User: The target is the ribonuclease P protein component from an Omnitrophica bacterium.

Target sequence: MQFKKGRAVSIRSRKEIEKIIQESKKYRTNNFLVSVRRNNSEEMRYAIVIPKKKIKKAVPRSRLRRLLREALFTRSLKLKGNDILCLVIRPLDVKGLDFQDVYRELNVVLDKIGNSN

Starting nanobody, numbered sequentially along the chain: QVQLVESGGGSVQAGGSLRLSCAASGNTDLFYVMGWFRQAPGKEREGVAALDLLFGTTYYADSVKGRFTVSLDNAKNTVYLQMNSLKPEDTALYYCAAMLVGGKLLPFSPALYDYWGQGTQVTVSA

The predicted pose of the binder on its target:
């Protein structure tokens, strides 16, 4: 199934990421903690945090970041008006993951965000 | 259940070194900050060093900067405090503590930490 994608803006400020962690509603999956806060724009804003404690090597981290970004972008139109922070909370074998694995896991919680207005 | 167990305390002469360990067990998935605190007799507990597990930032009290180093051994789920150039003023009971995701990033505020170890004594003689 293809979703119409909206524009999404990356949150790069560490100060802002920390504020989202503190001020947001949290949804947990097996491997991710998704923090959600309403923003005052018509765009989805997002951050992806992959601690080196969880995924030590840079290449796997970059690949996982890309998979997570694509999963969020697929839902960006529906998620407009929200700040979304995705935190990796467990070590996982990125080599065996594909987009559908990541998307399916995230969608369990992303569906809740879109419906709870 | 989460447990934090400190070790490595002991007695040393001024100018010496000690390395404290804090082994974490149980579910540490949501650990945000691990901190070291100390309490000398008749004094309030004070923050010494802390490690932000999400971004890797370290924090040090002014009194220990340049002498103490906090680090993580991820494979052993253990945080260390390397203490060099020790002074009699460093004599205290040293505690390890952990803060969960969602807490405010004030690494030296004891009230913000969710889990505490039992403490390990460090004694520095002149």
């Amino acid at each position: 199934m293809q979703f119409k994608k909206g524009r999404a803006v990356s949150i790069r400020s560490r100060k802002e990421i920390e504020k989202i962690i503190q001020e947001s509603k949290k949804y947990r999956t097996n491997n991710f903690l998704v923090s959600v806060r309403r923003n005052n724009s018509e765009e989805m804003r997002y951050a992806i945090v992959i601690p080196k404690k969880k995924i030590k090597k840079a290449v796997p981290r970059s690949r996982l970041r890309r998979l997570l970004r694509e999963a969020l972008f697929t839902r960006s139109l529906k998620l407009k008006g929200n700040d979304i922070l995705c935190l990796v909370i467990r070590p996982l074998d990125v080599k065996g993951l594909d987009f559908q694995d990541v998307y399916r896991e995230l969608n369990v919680v992303l569906d809740k965000i879109g419906n709870s207005n | 259940q989460v447990q934090l167990v400190e070790s490595g305390g002991g007695s040393v002469q001024a100018g010496g070194s000690l390395r404290l360990s804090c082994a974490a067990s149980g579910n540490t998935d949501l650990f945000y900050v691990m901190g070291w605190f100390r309490q000398a007799p008749g004094k309030e507990r004070e923050g010494v060093a802390a490690l932000d597990l999400l971004f890797g930032t370290t924090y040090y009290a002014d009194s220990v900067k340049g002498r103490f180093t906090v680090s993580l051994d991820n494979a052993k789920n253990t945080v260390y405090l390397q203490m060099n150039s020790l002074k009699p003023e460093d004599t205290a009971l040293y505690y390890c503590a952990a803060m969960l995701v969602g807490g405010k990033l004030l690494p030296f505020s004891p009230a913000l930490y969710d889990y505490w170890g039992q403490g390990t004594q460090v004694t520095v003689s002149a």

Advisor: The structures here are computed rather than measured, so every effect on binding is a prediction.

User: Would ordering F55I with L105D give me a better binder than I have now?

Advisor: No, a far worse one is predicted. The binder's Phe55 in CDR2 rests against target Arg14 and Val49, and its Leu105 in CDR3 against target Glu18. The variant has no reliable placement. Losing the ring and bringing an acid near Glu18 could both hurt.

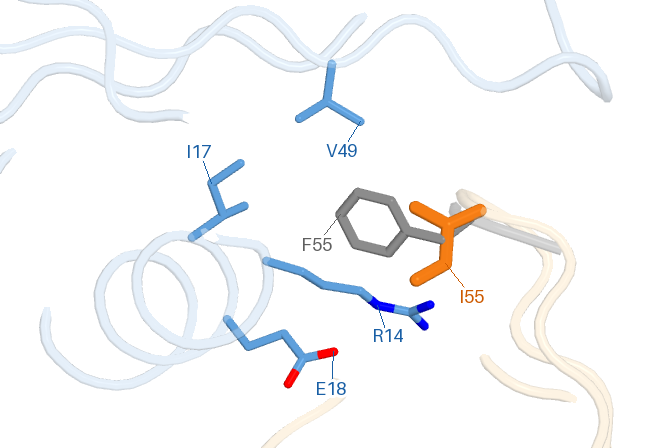
F55I overlaid on the earlier pose near target Arg14, Ile17, Glu18 and Val49, with the old side chain gray, the new one orange and target residues blue. In every panel, a dashed line is a polar contact in that particular model; the description keeps to bonds found in a majority of the models.

User: Would D52Y, L54M and G102R make the binder better?

Advisor: Probably not; it looks far worse. In CDR2, Asp52 forms a salt bridge with target Arg14, though close to the like-charged Glu18, and Leu54 touches target Leu87. Gly102 in CDR3 skims target Ile21, Gln22 and Lys26. No dependable complex emerges, so crowding by larger side chains is only a guess.

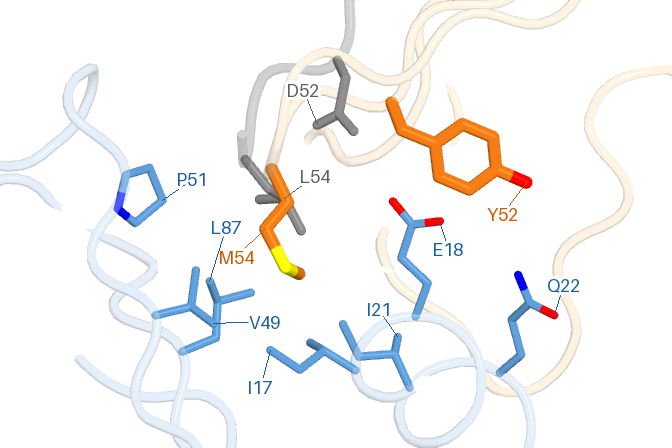
L54M and D52Y near target Glu18, Ile21, Val49 and Leu87.

User: True or false: D52E with L54K would outperform the best design so far.

Advisor: False, it is predicted to underperform badly. The binder shifts to another pose, where Glu52 has no lasting contact and Lys54 hydrogen-bonds to target Thr74 and touches Phe99. A charge probably suits the original hydrophobic spot by target Leu87 poorly.

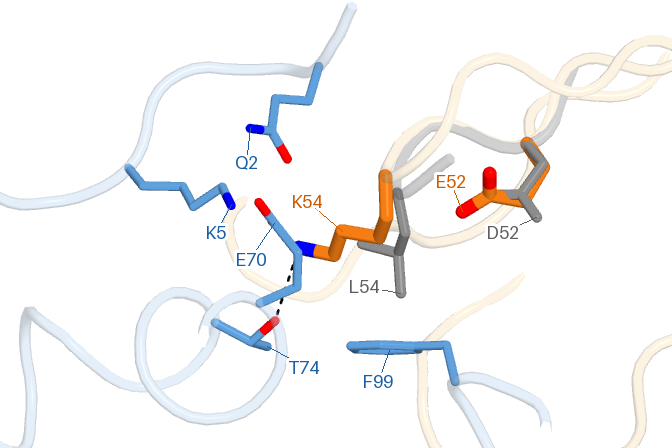
L54K and D52E near target Thr74 and Phe99, with the old binder overlaid on the new pose.

User: Can you tell me whether L30F, L53R and G102Q improve or worsen binding?

Advisor: They worsen predicted binding greatly, and the binder docks differently. Position 30 in CDR1 leaves target Ile89 for Val108, Gln102 meets target Asn30, and position 53 in CDR2 loses its hold on target Lys53. Arginine might be repelled by that lysine.

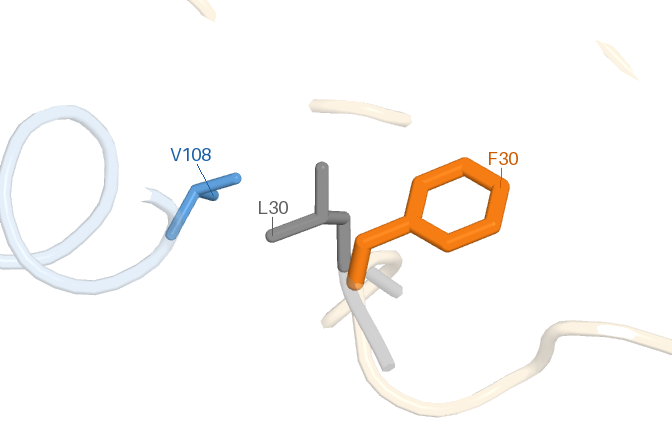
L30F near target Val108, with the old binder overlaid on the new pose.

User: My colleague thinks Y32H with G102A binds more poorly than the best design so far. Is that true?

Advisor: Yes, the predictions agree, by a wide margin. Tyr32 in CDR1 only grazes target Glu18, and Gly102 is similarly peripheral, yet the variant's placement is uncertain. Such light contacts don't explain the drop.

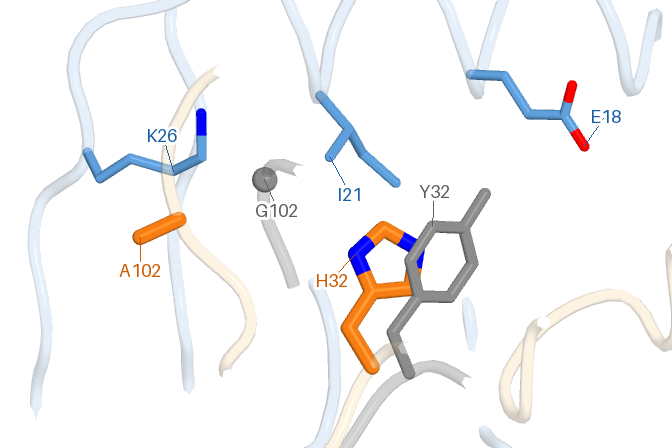
G102A and Y32H near target Glu18, Ile21 and Lys26.

User: Would ordering L30I with Y59V give me a better binder?

Advisor: No, it is expected to be much worse. The binder's Leu30 lies against target Ile89, while Tyr59 in CDR2 brushes target Arg14. Without them no clear pose appears. Isoleucine is still hydrophobic, but branches nearer the backbone, which might alter the fit.

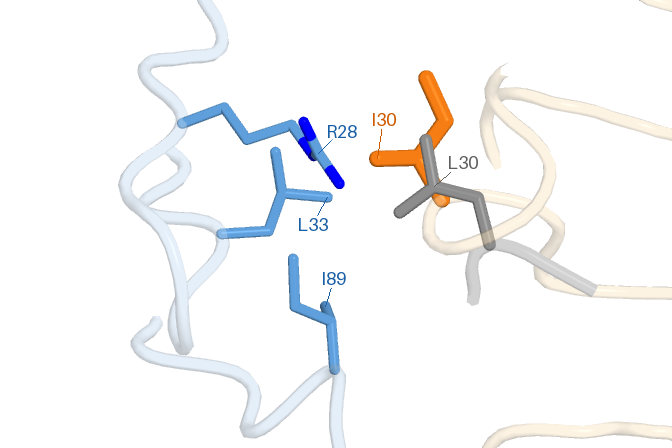
L30I near target Arg28, Leu33 and Ile89.

User: Would T28I and G102R make the binder better?

Advisor: Probably not; it looks far worse. Thr28 in CDR1 hardly reaches target Lys54, and the variant finds no convincing pose. Every variant replacing the binder's Gly102 has fared badly, suggesting little room there, though each carries other changes.

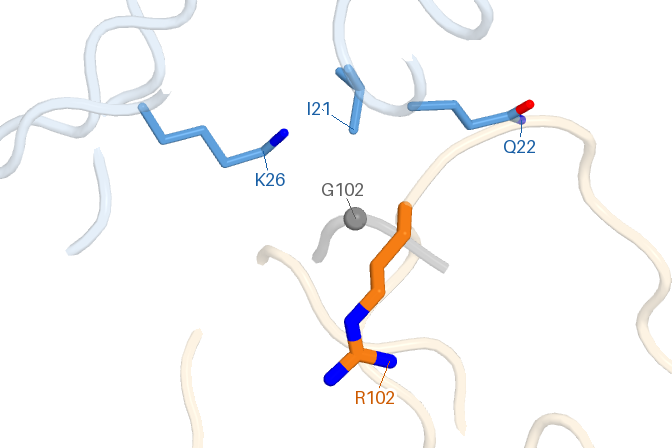
G102R overlaid on the earlier pose near target Ile21, Gln22 and Lys26.

User: True or false: L54T, K104L and L105W would outperform the best design so far.

Advisor: False, they are predicted to fall far short. The original side chains touch target Leu87, Gln22 and Glu18, respectively, and the variant cannot be placed reliably. Threonine offers Leu87 less hydrophobic surface, but the two CDR3 changes could matter as much.

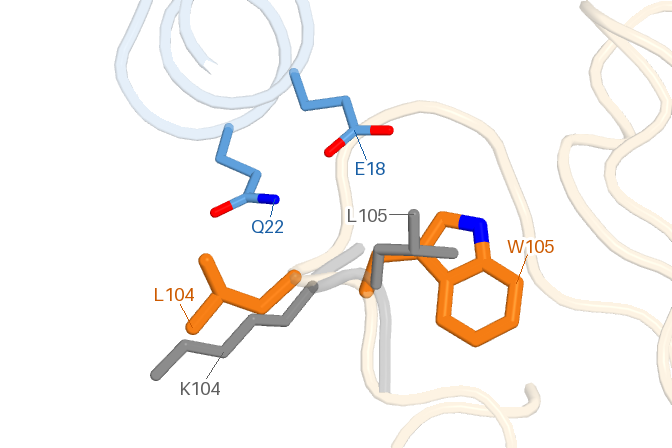
L105W and K104L overlaid on the earlier pose near target Glu18 and Gln22.

User: Does D52E with Y59H improve or worsen binding?

Advisor: It sharply worsens predicted binding. Both original residues lie by target Arg14, and no trustworthy pose remains. Glutamate keeps the charge of the binder's Asp52, but its extra reach may spoil the salt bridge or bring it nearer target Glu18.

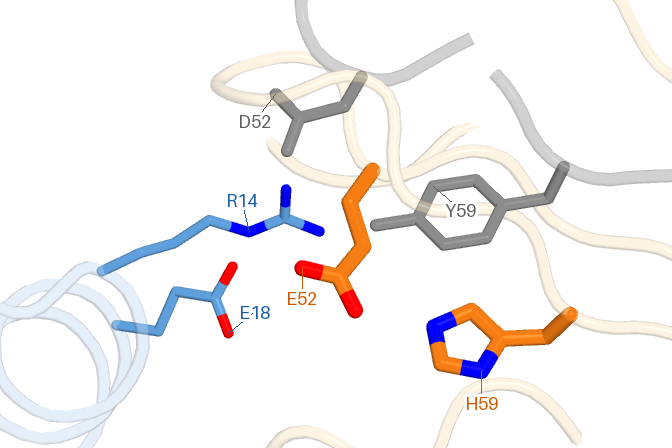
D52E and Y59H near target Arg14 and Glu18.

User: Is my colleague right that L53M, L54A and Y59M would weaken binding?

Advisor: Yes, a large loss is predicted. These CDR2 positions originally meet target Lys53, Leu87 and, faintly, Arg14. The variant's pose is unresolved, perhaps partly because alanine is too short to cover Leu87.

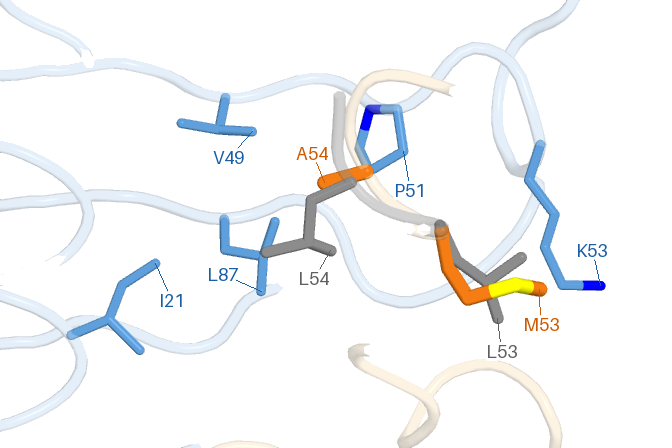
L54A and L53M overlaid on the earlier pose near target Val49, Pro51, Lys53 and Leu87.

User: Would ordering Y32N with K104H give me a better binder?

Advisor: No, the prediction is far worse. The binder's Tyr32 grazes target Glu18 and its Lys104 leans on target Gln22. The variant has no dependable pose, and those modest contacts leave the cause unclear.

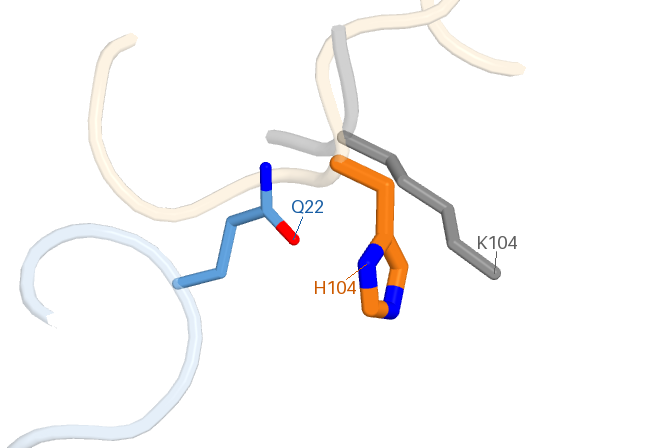
K104H overlaid on the earlier pose near target Gln22.

User: Would D52N and G103R make the binder better?

Advisor: Probably, yes, and this becomes the best design so far. The binder's Asn52 gives up the salt bridge to target Arg14 and hydrogen-bonds to Glu18, which the binder's Phe55 now touches too. Arg103 in CDR3 only skims target Gln22, as glycine did. Relieving repulsion with Glu18 is a plausible reason, although neither change is tested alone.

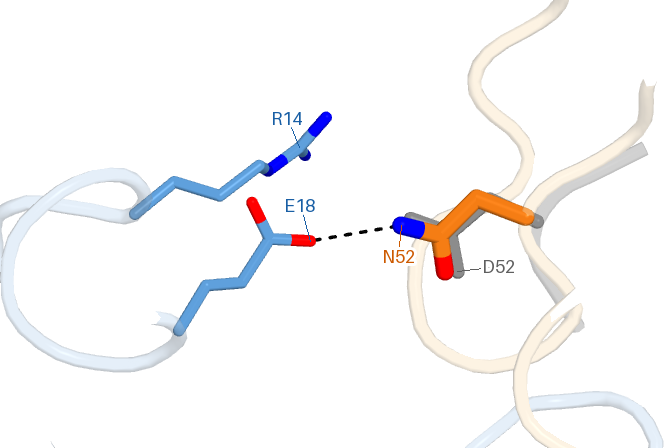
D52N near target Arg14 and Glu18.

User: True or false: adding D29K and F55W would outperform that design.

Advisor: False, it is predicted to underperform. In CDR1, Asp29's salt bridge with target Arg28 gives way to a lysine close to the positive Arg28 and Arg90, though the backbone hydrogen bond to target Lys54 survives. Trp55 keeps most of phenylalanine's packing and hydrogen-bonds to target Glu18, while the binder's Val101 loses target Leu33. Charge repulsion seems the likeliest cost.

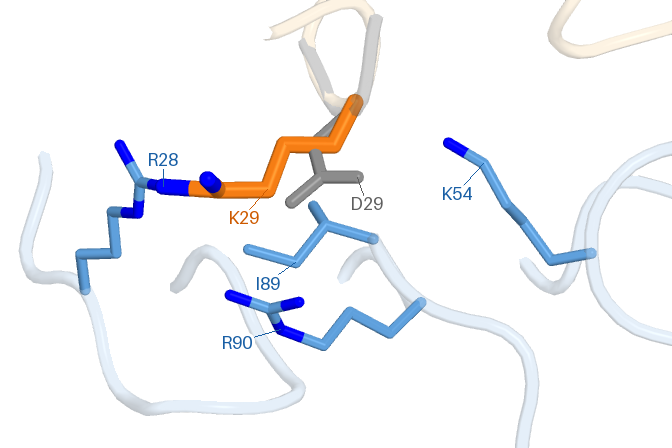
D29K near target Arg28, Lys54, Ile89 and Arg90.

User: Do Y32F and L54T improve or worsen binding?

Advisor: They worsen it greatly in the predictions, leaving no credible pose. The binder loses a hydroxyl from the ring near target Glu18 and puts a smaller, polar residue by target Leu87. Both variants containing Thr54 fare badly, though neither isolates it.

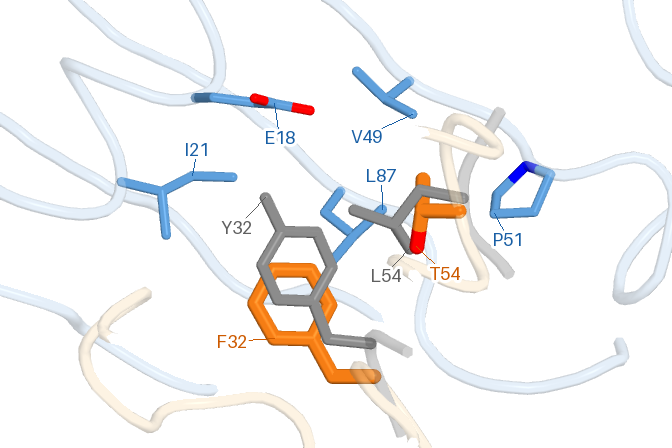
L54T and Y32F near target Glu18, Ile21, Val49 and Leu87.

User: My colleague thinks Y32W, G56D and D114N would weaken binding. Is that true?

Advisor: No, stronger binding is predicted, making this the best design so far. Where tyrosine only grazed target Glu18, Trp32 settles against Ile21 and Gln22. Asp56 in CDR2 brushes target Lys52, and Asn114 in CDR3 has no lasting contact. The binder's Leu105 gains a backbone hydrogen bond to Gln22, while Asn52 loses its bond to Glu18 and Lys104 leaves Gln22. The broader ring may help, but credit belongs to the set.

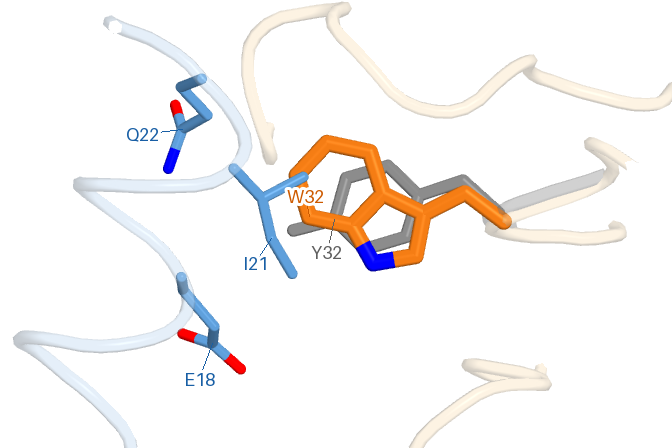
Y32W near target Glu18, Ile21 and Gln22.

User: Would ordering W32Y with L54I on that background give me a better binder?

Advisor: Yes, a better one is predicted, and both changes carry forward. The restored Tyr32 keeps tryptophan's contacts with target Ile21 and Gln22 and adds a hydrogen bond to Glu18, so tryptophan isn't needed for that packing. Ile54 retains target Leu87 and trades Val49 for Ile21 and Pro51, perhaps fitting this hydrophobic patch better.

Elsewhere in the binder, Asn52 regains its bond to Glu18, Leu30 reaches target Leu33 and Phe55 reaches Ile21, while Leu105 leaves Glu18.

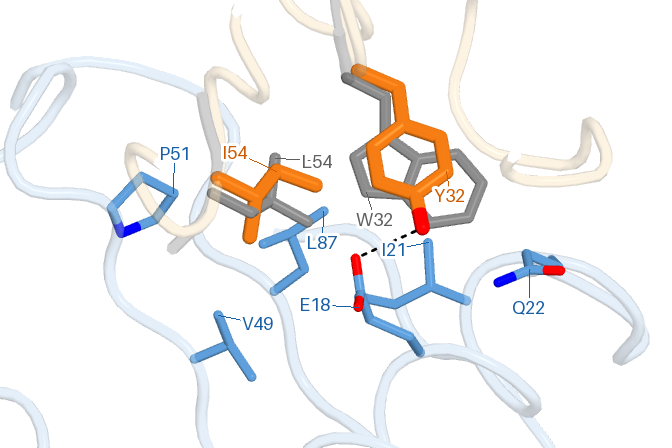
L54I and W32Y near target Glu18, Ile21, Gln22, Pro51 and Leu87.

User: Would T57Y, V101M and L105R make the binder better?

Advisor: Probably not; it looks far worse. Tyr57 in CDR2 swaps threonine's hydrogen bond with target Arg14 for packing and a bond to Glu18. Met101 in CDR3 leaves target Ile21, Lys26 and Leu33 for Leu87. Arg105 forms a salt bridge with Glu18 but loses the backbone bond to target Gln22.

The binder also loses Asn52's bond to Glu18, Leu30's contact with Leu33 and Asp29's packing against target Arg90. The new contacts apparently cannot repay those losses.

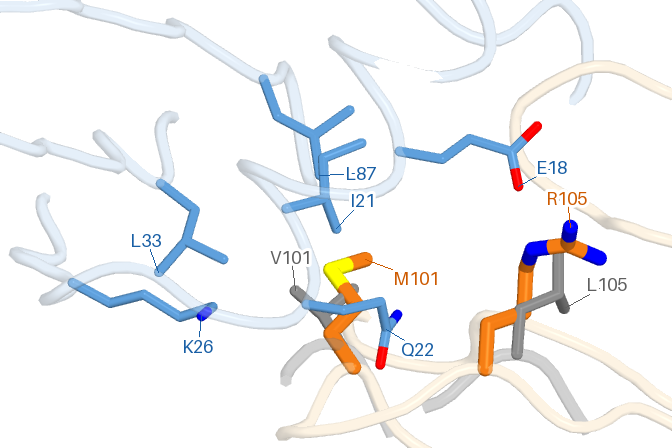
V101M and L105R near target Glu18, Ile21, Gln22, Leu33 and Leu87.

User: True or false: D29N with F55Y would outperform the best design so far.

Advisor: False, it is expected to do far worse. Neutral Asn29 keeps the backbone bond to target Lys54 but loses the salt bridges to Arg28 and Arg90. Tyr55 touches only target Arg14, letting go of Glu18, Ile21 and Val49, and the binder's Tyr32 loses Glu18 and Ile21. Some neighbors gain contacts, but the missing charge and reduced packing probably outweigh them.

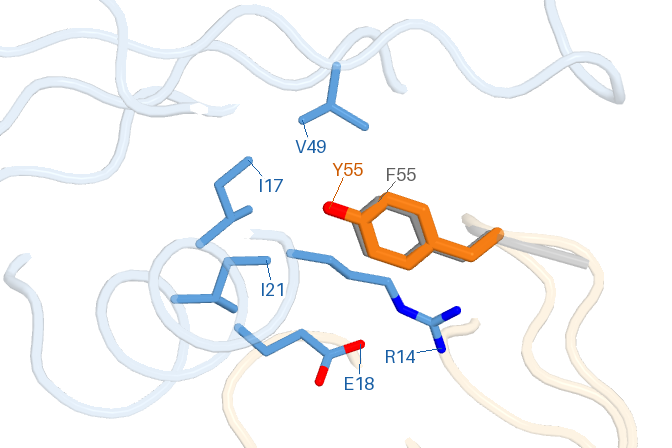
F55Y near target Arg14, Glu18, Ile21 and Val49.

User: Which design is best overall?

Advisor: The one carrying D52N, L54I, G56D, G103R and D114N, with Tyr32 restored. It is predicted to bind far better than the start, with a confidently modeled interface.

Its sequence: QVQLVESGGGSVQAGGSLRLSCAASGNTDLFYVMGWFRQAPGKEREGVAALNLIFDTTYYADSVKGRFTVSLDNAKNTVYLQMNSLKPEDTALYYCAAMLVGRKLLPFSPALYNYWGQGTQVTVSA

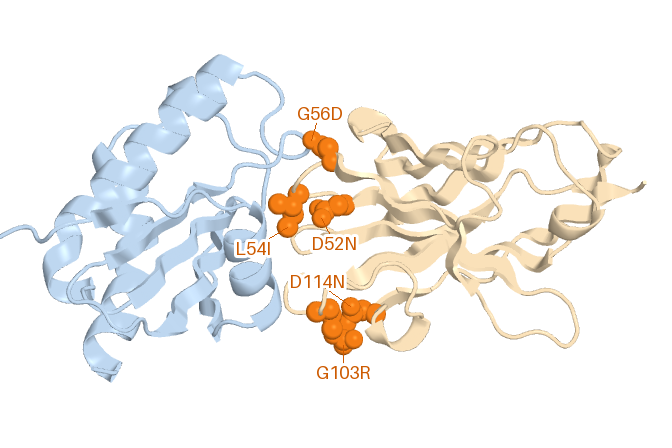
The whole final complex, with the target pale blue, the binder pale orange and side chains that differ from the start as orange spheres.

User: What does this target want from a binder?

Advisor: The predictions favor an acid at binder position 29, facing target Arg28 and Arg90, and neutral hydrogen-bond donors, Tyr32 and Asn52, facing target Glu18. They favor hydrophobic Leu30, Ile54, Phe55 and Val101 over the target's patch of Ile21, Leu33, Val49, Pro51, Leu87 and Ile89.

Around that core, the binder's Thr57 hydrogen-bonds to target Arg14, and the backbones of Gly102 and Leu105 to target Ile21 and Gln22. The binder's Leu53 and framework Leu72, Asn74 and Asn77 hold target Lys53.

The predictions discourage removing or reversing the charge at 29, putting small or polar residues at 54, and replacing Phe55 or Gly102. Since every variant combines changes, these preferences remain inferences.